Interviewer: How does a small protein grip a mostly helical surface where greasy side chains, including an exposed tryptophan, lie among acidic ones? That is the problem this site on an ArdB family antirestriction protein from Yersinia poses for a 92-residue minibinder.

The target: MTNLANNIQTASTVTAIKVPNYQRMDIFPLLFGARHIKGEALIYGHMRKFCTAYNGGHWVIFRLSNGGAYLRPDMETARMGVTSNYFDAEISGDAAGIIVTLYALNVLMWEASGNDNEVLLQRLTNNYDWLKDYASEHSERGFIYRAID

The starting binder: SEEEIRKKVAKAIEELIEALEEAVEESEGEDKEEYEEYLKEAKKLLKKFKKGYGLNRYILVKIYMAAYKNNKKLKRKLKRLNKLYDEYLEMQ

Designer: It has to bury the nonpolar patch while giving the charges partners. The binder's third helix lies across the target's Met109, Trp110 and Leu121, while its lysines pair with target aspartates. All structures and binding effects here are computed predictions, not measurements.

Interviewer: I'll name mutations in the binder and their partners on the target, with the starting design as the current lead. Take lysine 48 to glutamate, valine 61 to alanine, lysine 75 to isoleucine and asparagine 82 to aspartate. The lysines pair with Asp149 and Asp116, respectively; Val61 touches Met109 and Trp110, and Asn82 touches Trp110. Gain or loss?

Designer: A large predicted loss, with no reliable placement on the target. Removing salt bridges, adding acids and shrinking a nonpolar contact could all contribute.

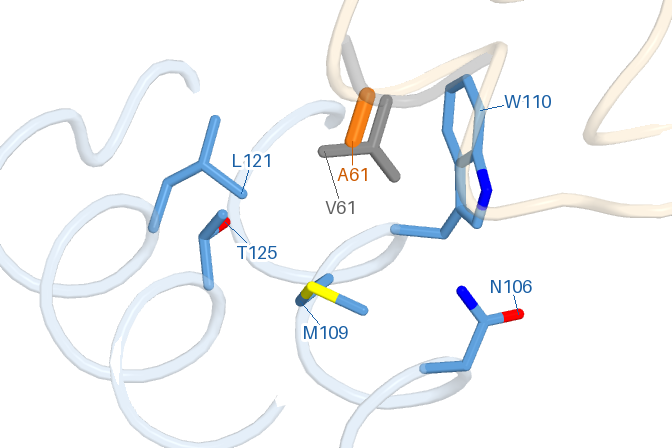
Valine 61 to alanine, overlaid on the earlier pose near Met109 and Trp110, with the old side chain gray, the new orange and target residues blue. Dashes in these pictures mark polar contacts in a single prediction; the text counts only contacts that most of the models share.

Interviewer: Next: lysine 51 to isoleucine, tyrosine 64 to histidine, methionine 65 to histidine and asparagine 82 to phenylalanine. Lys51 grazes Tyr86, Tyr64 contacts Ser113, Asp116 and Leu121, Met65 covers Leu121 and Thr125, and Asn82 meets Trp110. Does this variant bind less well?

Designer: Yes, far less well in the prediction, and its position is uncertain. Histidines may be too polar to cover the target's Leu121.

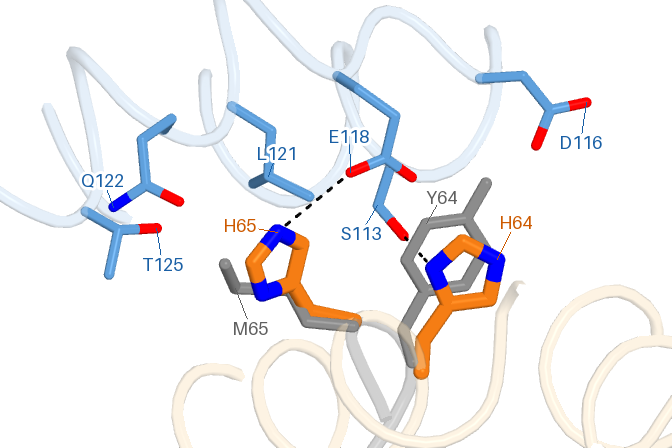
Tyrosine 64 and methionine 65 to histidine, near target Asp116, Leu121 and Thr125.

Interviewer: Consider leucine 78 to asparagine, asparagine 82 to threonine, leucine 89 to arginine and glutamine 92 to asparagine. Leu78 and Asn82 rest against Trp110, Leu89 has no lasting partner, and Gln92 brushes Lys49. What affinity change is expected?

Designer: A large decrease. Thr82 still reaches the target's Trp110, but Asn78 does not, and hydrogen bonds involving the target's Trp110 and Ser113 disappear. Losing nonpolar cover is one plausible cause.

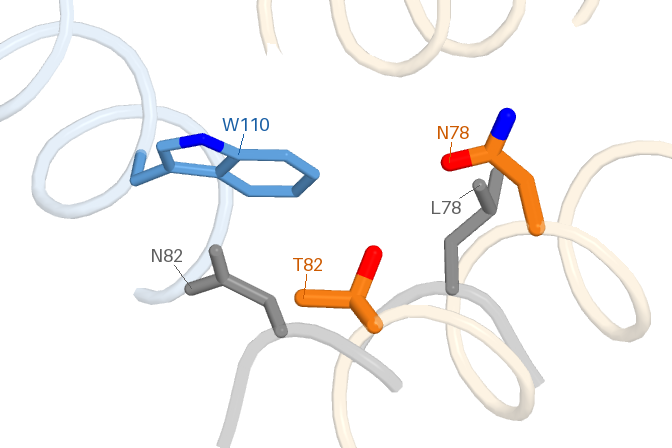
Asparagine 82 to threonine and leucine 78 to asparagine, beside target Trp110.

Interviewer: Suppose the current lead acquires just leucine 78 to phenylalanine, at that fourth-helix contact with Trp110. Which way does binding move?

Designer: Sharply upward, the prediction says, so this becomes the current lead. Phe78 touches the target's Trp110 and Ser113; binder Val61 now reaches Leu121, and Lys79 bonds to the Gly114 backbone. Some other backbone hydrogen bonds vanish, but the larger ring probably fills space well enough to outweigh that.

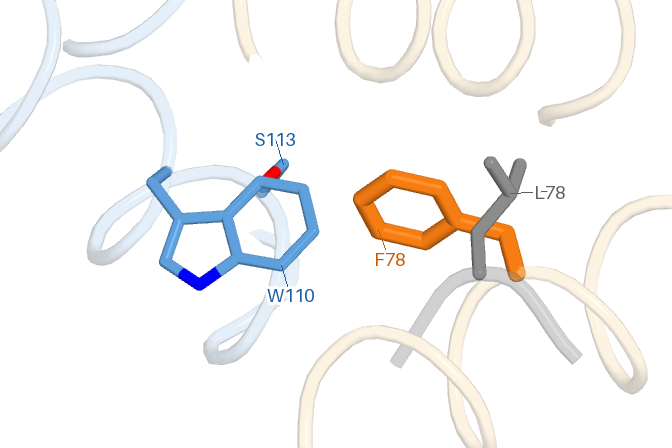
Leucine 78 to phenylalanine, with target Trp110 and Ser113.

Interviewer: Characterise tyrosine 38 to phenylalanine, at a second-helix position with no persistent target contact.

Designer: Neutral: predicted binding is essentially unaltered. Phe38 also stays clear of the target, so the hydroxyl seems dispensable. The current lead stands.

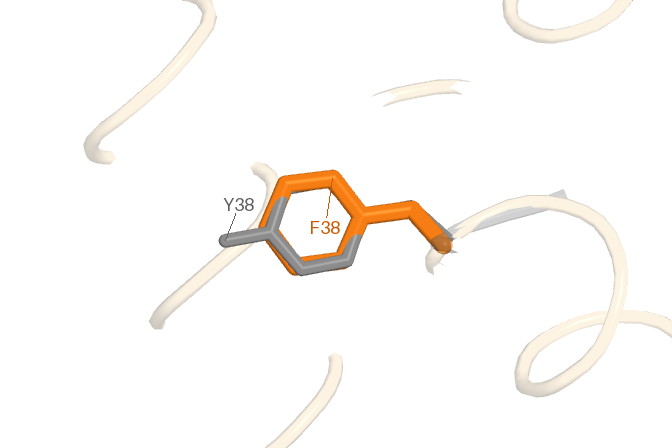
Tyrosine 38 to phenylalanine, with no target residue near enough to draw.

Interviewer: How would asparagine 82 to glutamine fare? In the current lead, Asn82 lies against Trp110 and hydrogen-bonds to its backbone.

Designer: Likely on par, so it isn't adopted. The longer amide keeps those contacts and adds a hydrogen bond to the target's Ser113. An extra bond can bring little, since polar groups must give up water to form it.

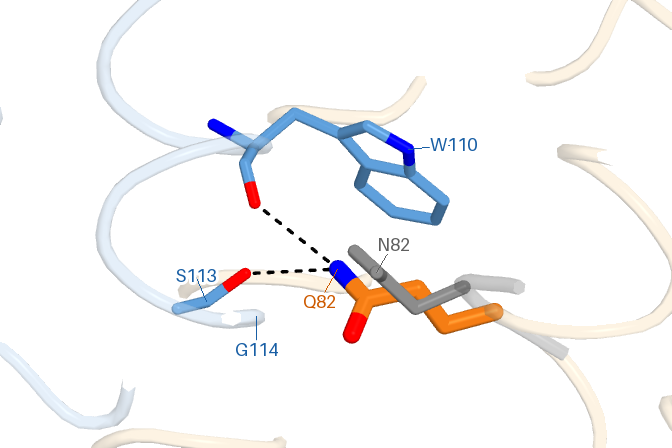
Asparagine 82 to glutamine, near target Trp110, Ser113 and Gly114.

Interviewer: In the fourth helix, is aspartate 86 to asparagine a gain or a loss? Asp86 hydrogen-bonds to Trp110.

Designer: A predicted wash. Asn86 keeps the bond, suggesting that it needs a polar partner but no charge. Asp86 stays.

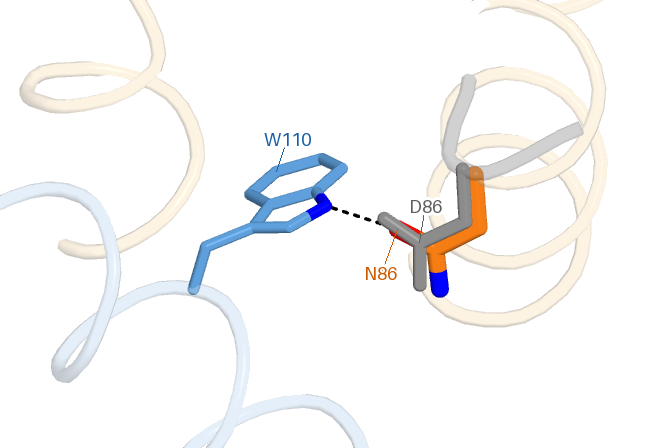
Aspartate 86 to asparagine, beside target Trp110.

Interviewer: Now lysine 48 to leucine, lysine 79 to leucine, leucine 81 to glutamine and tyrosine 85 to glutamate. Lys48 pairs with Asp149, and Lys79 engages Gly114 and Asp116. Tyr85 leans on Trp110, which Leu81 only skims. Is binding weaker?

Designer: Much weaker, as modelled, with no trustworthy arrangement of the complex. Leucines cannot form salt bridges, and glutamate is probably a poor substitute for an aromatic ring against tryptophan.

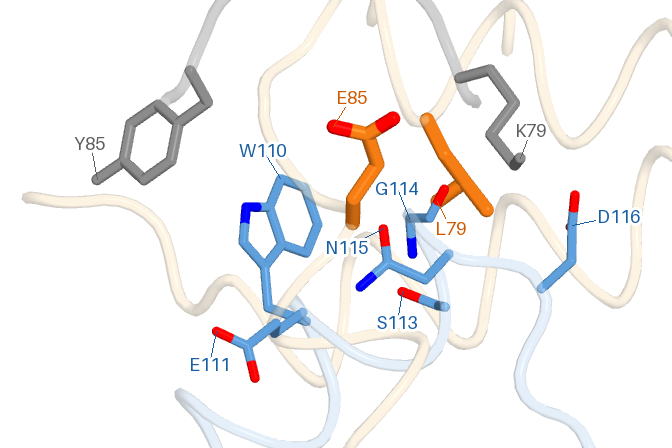
Lysine 79 to leucine and tyrosine 85 to glutamate, overlaid on the earlier pose near target Trp110, Gly114 and Asp116.

Interviewer: What affinity change is expected from asparagine 82 to serine, at the amide that bonds to Trp110's backbone?

Designer: A decrease. Ser82 still touches the target's tryptophan but loses the hydrogen bond. Serine is probably too short to reach a backbone that both asparagine and glutamine can.

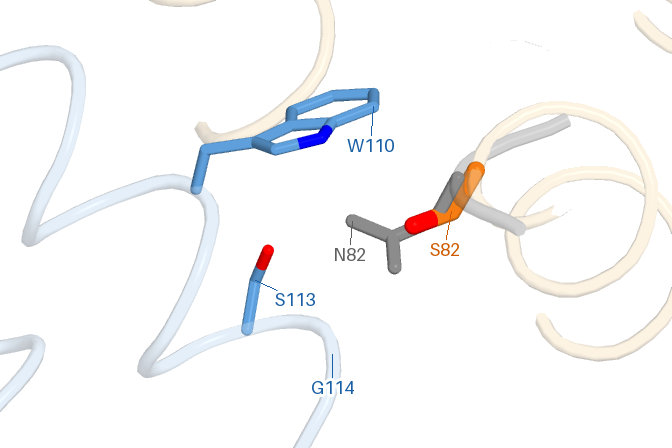
Asparagine 82 to serine, near target Trp110, Ser113 and Gly114.

Interviewer: If the current lead takes arginine 57 to lysine, where does binding go? Arg57, early in the third helix, lies along Trp110.

Designer: Predicted binding stays flat, and Arg57 remains. Lysine keeps that contact and also touches the target's Asn106, so arginine's guanidinium group appears unnecessary.

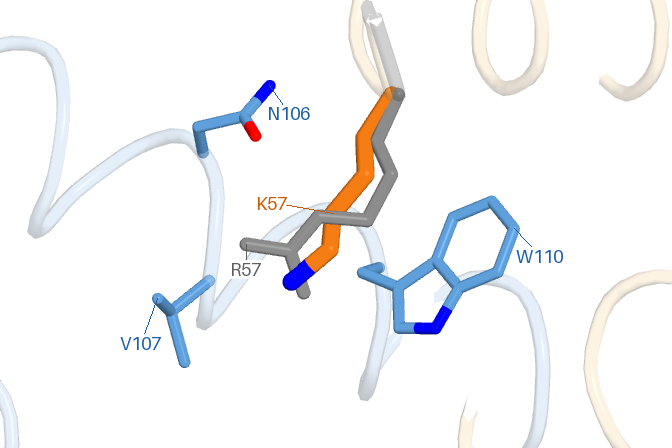
Arginine 57 to lysine, near target Asn106, Val107 and Trp110.

Interviewer: And the effect of arginine 57 to glutamine, at the same Trp110 contact?

Designer: Neutral in the prediction, leaving the current lead unchanged. Gln57 also rests on the tryptophan. All three side chains offer methylene groups, which may matter more here than charge.

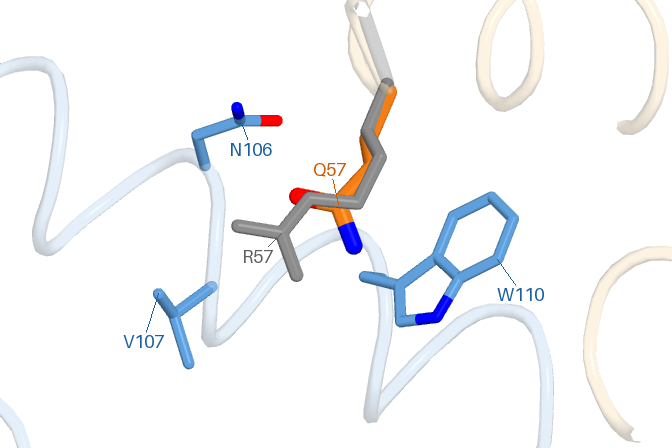
Arginine 57 to glutamine, near target Asn106, Val107 and Trp110.

Interviewer: How would the binder fare with tyrosine 53 to phenylalanine, lysine 75 to aspartate, lysine 79 to proline and leucine 81 to asparagine? Tyr53 sits against Asn85 and Tyr86, both lysines pair with Asp116, Lys79 also meets Gly114, and Leu81 grazes Trp110.

Designer: Far worse, by prediction, and no dependable docking emerges. The target's Asp116 loses its positive partners and may face a repelling acid, while proline could disrupt the fourth helix.

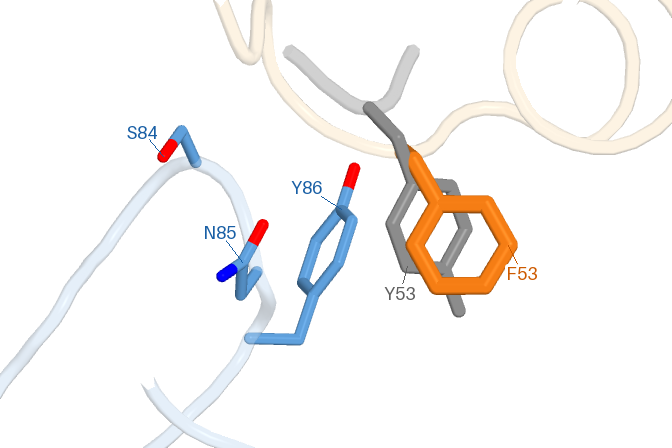
Tyrosine 53 to phenylalanine, overlaid on the earlier pose near target Ser84, Asn85 and Tyr86.

Interviewer: Take lysine 62 to leucine, methionine 65 to glutamate, phenylalanine 78 to isoleucine and lysine 79 to arginine. Lys62 pairs with Asp129, Met65 covers Leu121 and Thr125, Phe78 meets Trp110 and Ser113, and Lys79 holds Gly114 and Asp116. Gain or loss?

Designer: A heavy predicted loss, leaving the binding geometry unresolved. A salt bridge partner and the aromatic ring go, and a charge replaces a nonpolar contact. Their shares cannot be separated.

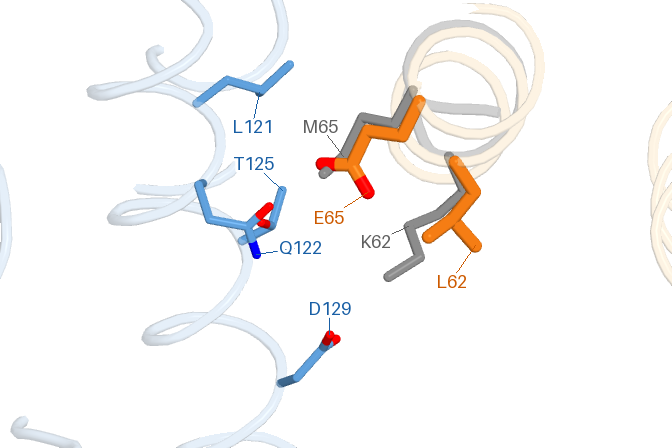
Methionine 65 to glutamate and lysine 62 to leucine, near target Leu121, Thr125 and Asp129.

Interviewer: Next: glycine 54 to asparagine, valine 61 to isoleucine, tyrosine 64 to arginine and tyrosine 68 to methionine. Gly54 bonds backbone to backbone with Ser84, and Val61 touches Met109, Trp110 and Leu121. Tyr64 contacts Ser113, Asp116 and Leu121; Tyr68 meets Asp116 and Glu118. Does it bind less well?

Designer: Yes, predicted binding falls steeply. Ile61 keeps its partners, and Arg64 forms salt bridges with the target's Asp116 and Glu118. But Asn54 loses the backbone bond, Met68 disengages, and binder Lys75 releases Asp116. The new charge pairs apparently cannot make up for the disturbed fit.

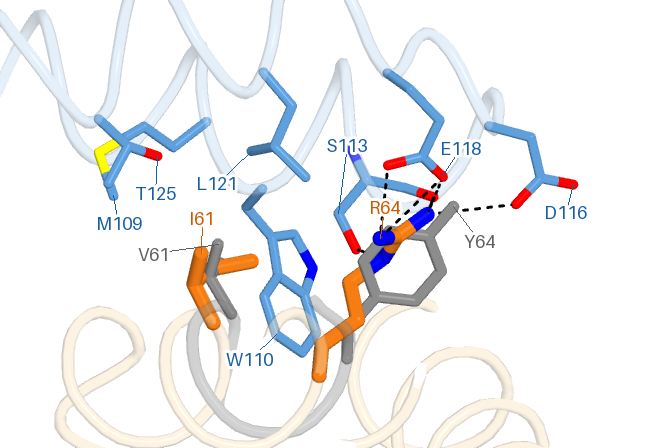
Valine 61 to isoleucine and tyrosine 64 to arginine, near target Trp110, Asp116, Glu118 and Leu121.

Interviewer: Consider arginine 57 to alanine, leucine 60 to methionine, methionine 65 to phenylalanine and lysine 75 to alanine. Arg57 and Leu60 flank Trp110, Met65 covers Leu121 and Thr125, and Lys75 pairs with Asp116. What is the expected change?

Designer: A large drop. Ala57 and Met60 still touch the target's Trp110, but Phe65 misses Thr125 and Ala75 has no partner. The binder's loop trades its Ser84 bond for others, and Val61 leaves Trp110, suggesting a less favourable seating.

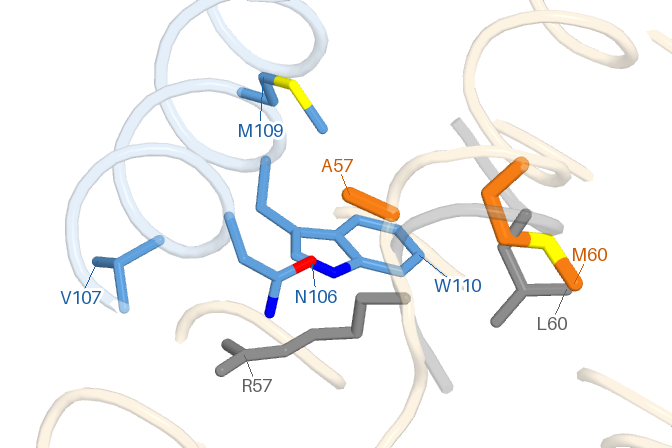
Arginine 57 to alanine and leucine 60 to methionine, near target Asn106, Met109 and Trp110.

Interviewer: Suppose we make tyrosine 53 to phenylalanine, asparagine 56 to lysine, methionine 65 to valine and lysine 69 to tyrosine. Tyr53 touches Asn85 and Tyr86, Asn56 touches Asp149, Met65 spans Leu121 and Thr125, and Lys69 brushes Glu118. Which way does binding move?

Designer: Far downward, in the model. Lys56 gains a salt bridge to the target's Asp149, and Tyr69 bonds to Glu118. However, Phe53 loses Asn85, Val65 loses Thr125, and the Ser84 bond and binder Lys75's salt bridge break. Those losses may outweigh the additions.

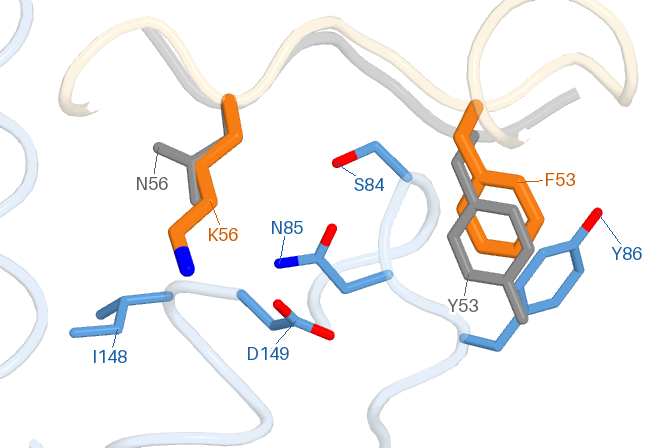
Tyrosine 53 to phenylalanine and asparagine 56 to lysine, near target Asn85, Tyr86 and Asp149.

Interviewer: Characterise lysine 48 to arginine, at the second helix's salt bridge with Asp149.

Designer: No real predicted change, so Lys48 stays. Arginine preserves the bridge, and either positive group seems to serve.

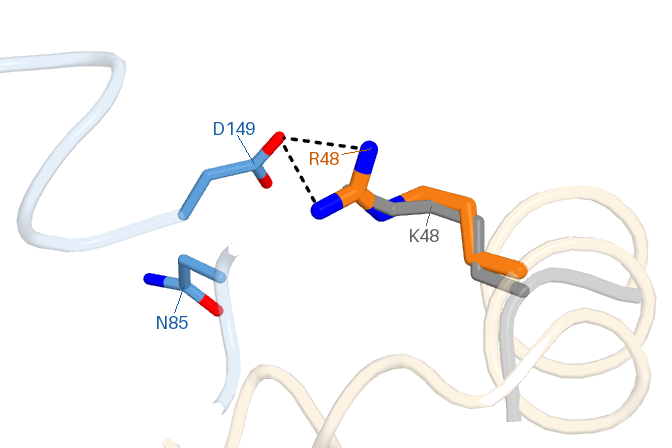
Lysine 48 to arginine, near target Asn85 and Asp149.

Interviewer: How would lysine 44 to arginine, lysine 48 to arginine, arginine 57 to lysine and asparagine 82 to glutamine fare together? Lys44 has no stable partner, Lys48 pairs with Asp149, and the other two contact Trp110.

Designer: Better, by prediction, and this becomes the current lead. Both arginines pair with the target's Asp149, Lys57 stays on Trp110, Gln82 adds its Ser113 bond, and binder Lys69 pairs with Glu118. Three of these mutations are neutral alone, which makes Arg44 a tempting explanation, but no variant isolates it and they may act together.

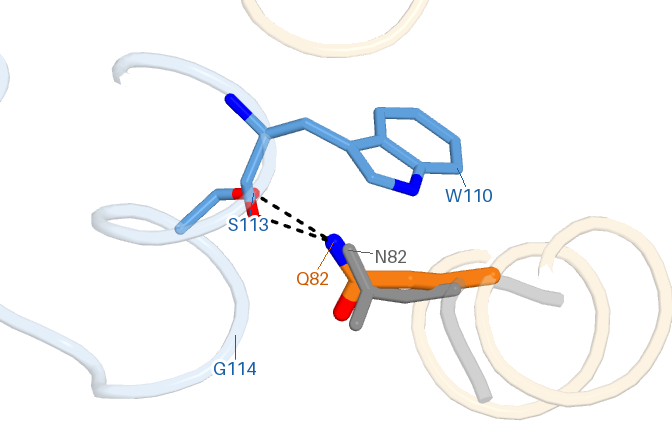
Asparagine 82 to glutamine, with target Trp110, Ser113 and Gly114.

Interviewer: Which design is best overall?

Designer: That one, carrying Arg44, Arg48, Lys57, Phe78 and Gln82. It is predicted to bind far better than the start, with a confidently modelled interface.

Its sequence: SEEEIRKKVAKAIEELIEALEEAVEESEGEDKEEYEEYLKEAKRLLKRFKKGYGLNKYILVKIYMAAYKNNKKLKRKFKRLQKLYDEYLEMQ

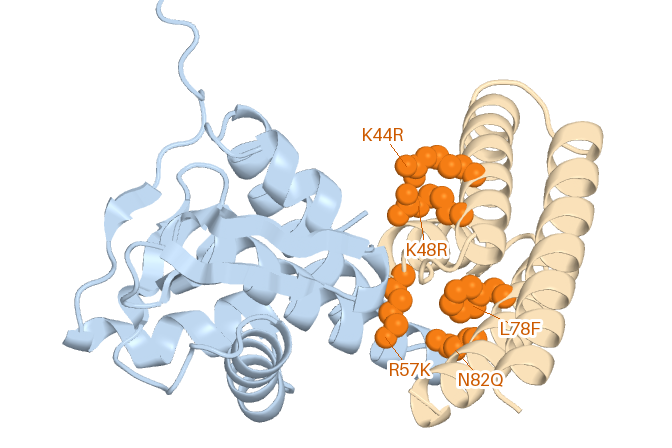
The final complex, target pale blue and binder pale orange, with side chains that differ from the start as orange spheres.

Interviewer: So what does this target want from a binder?

Designer: The predictions favor close packing around its Trp110. The clearest evidence is for phenylalanine over leucine at binder position 78. Position 82 prefers an amide that reaches the tryptophan's backbone, while 57 accepts arginine, lysine or glutamine, and 86 aspartate or asparagine. Binder Leu60, Val61, Tyr64, Met65 and Tyr85 complete the cover over the target's Met109, Trp110 and Leu121.

Around that core, the predictions favor positive binder residues facing target acids: 44 and 48 for Asp149, 62 for Asp129, 69 for Glu118, and 75 and 79 for Asp116. The binder's Gly54 also keeps a backbone bond to the target's Ser84.

They argue against serine at 82 and, on the weaker evidence of combined mutations, against stripping those positive charges, making the nonpolar core smaller or more polar, or adding salt bridges at the expense of the existing fit.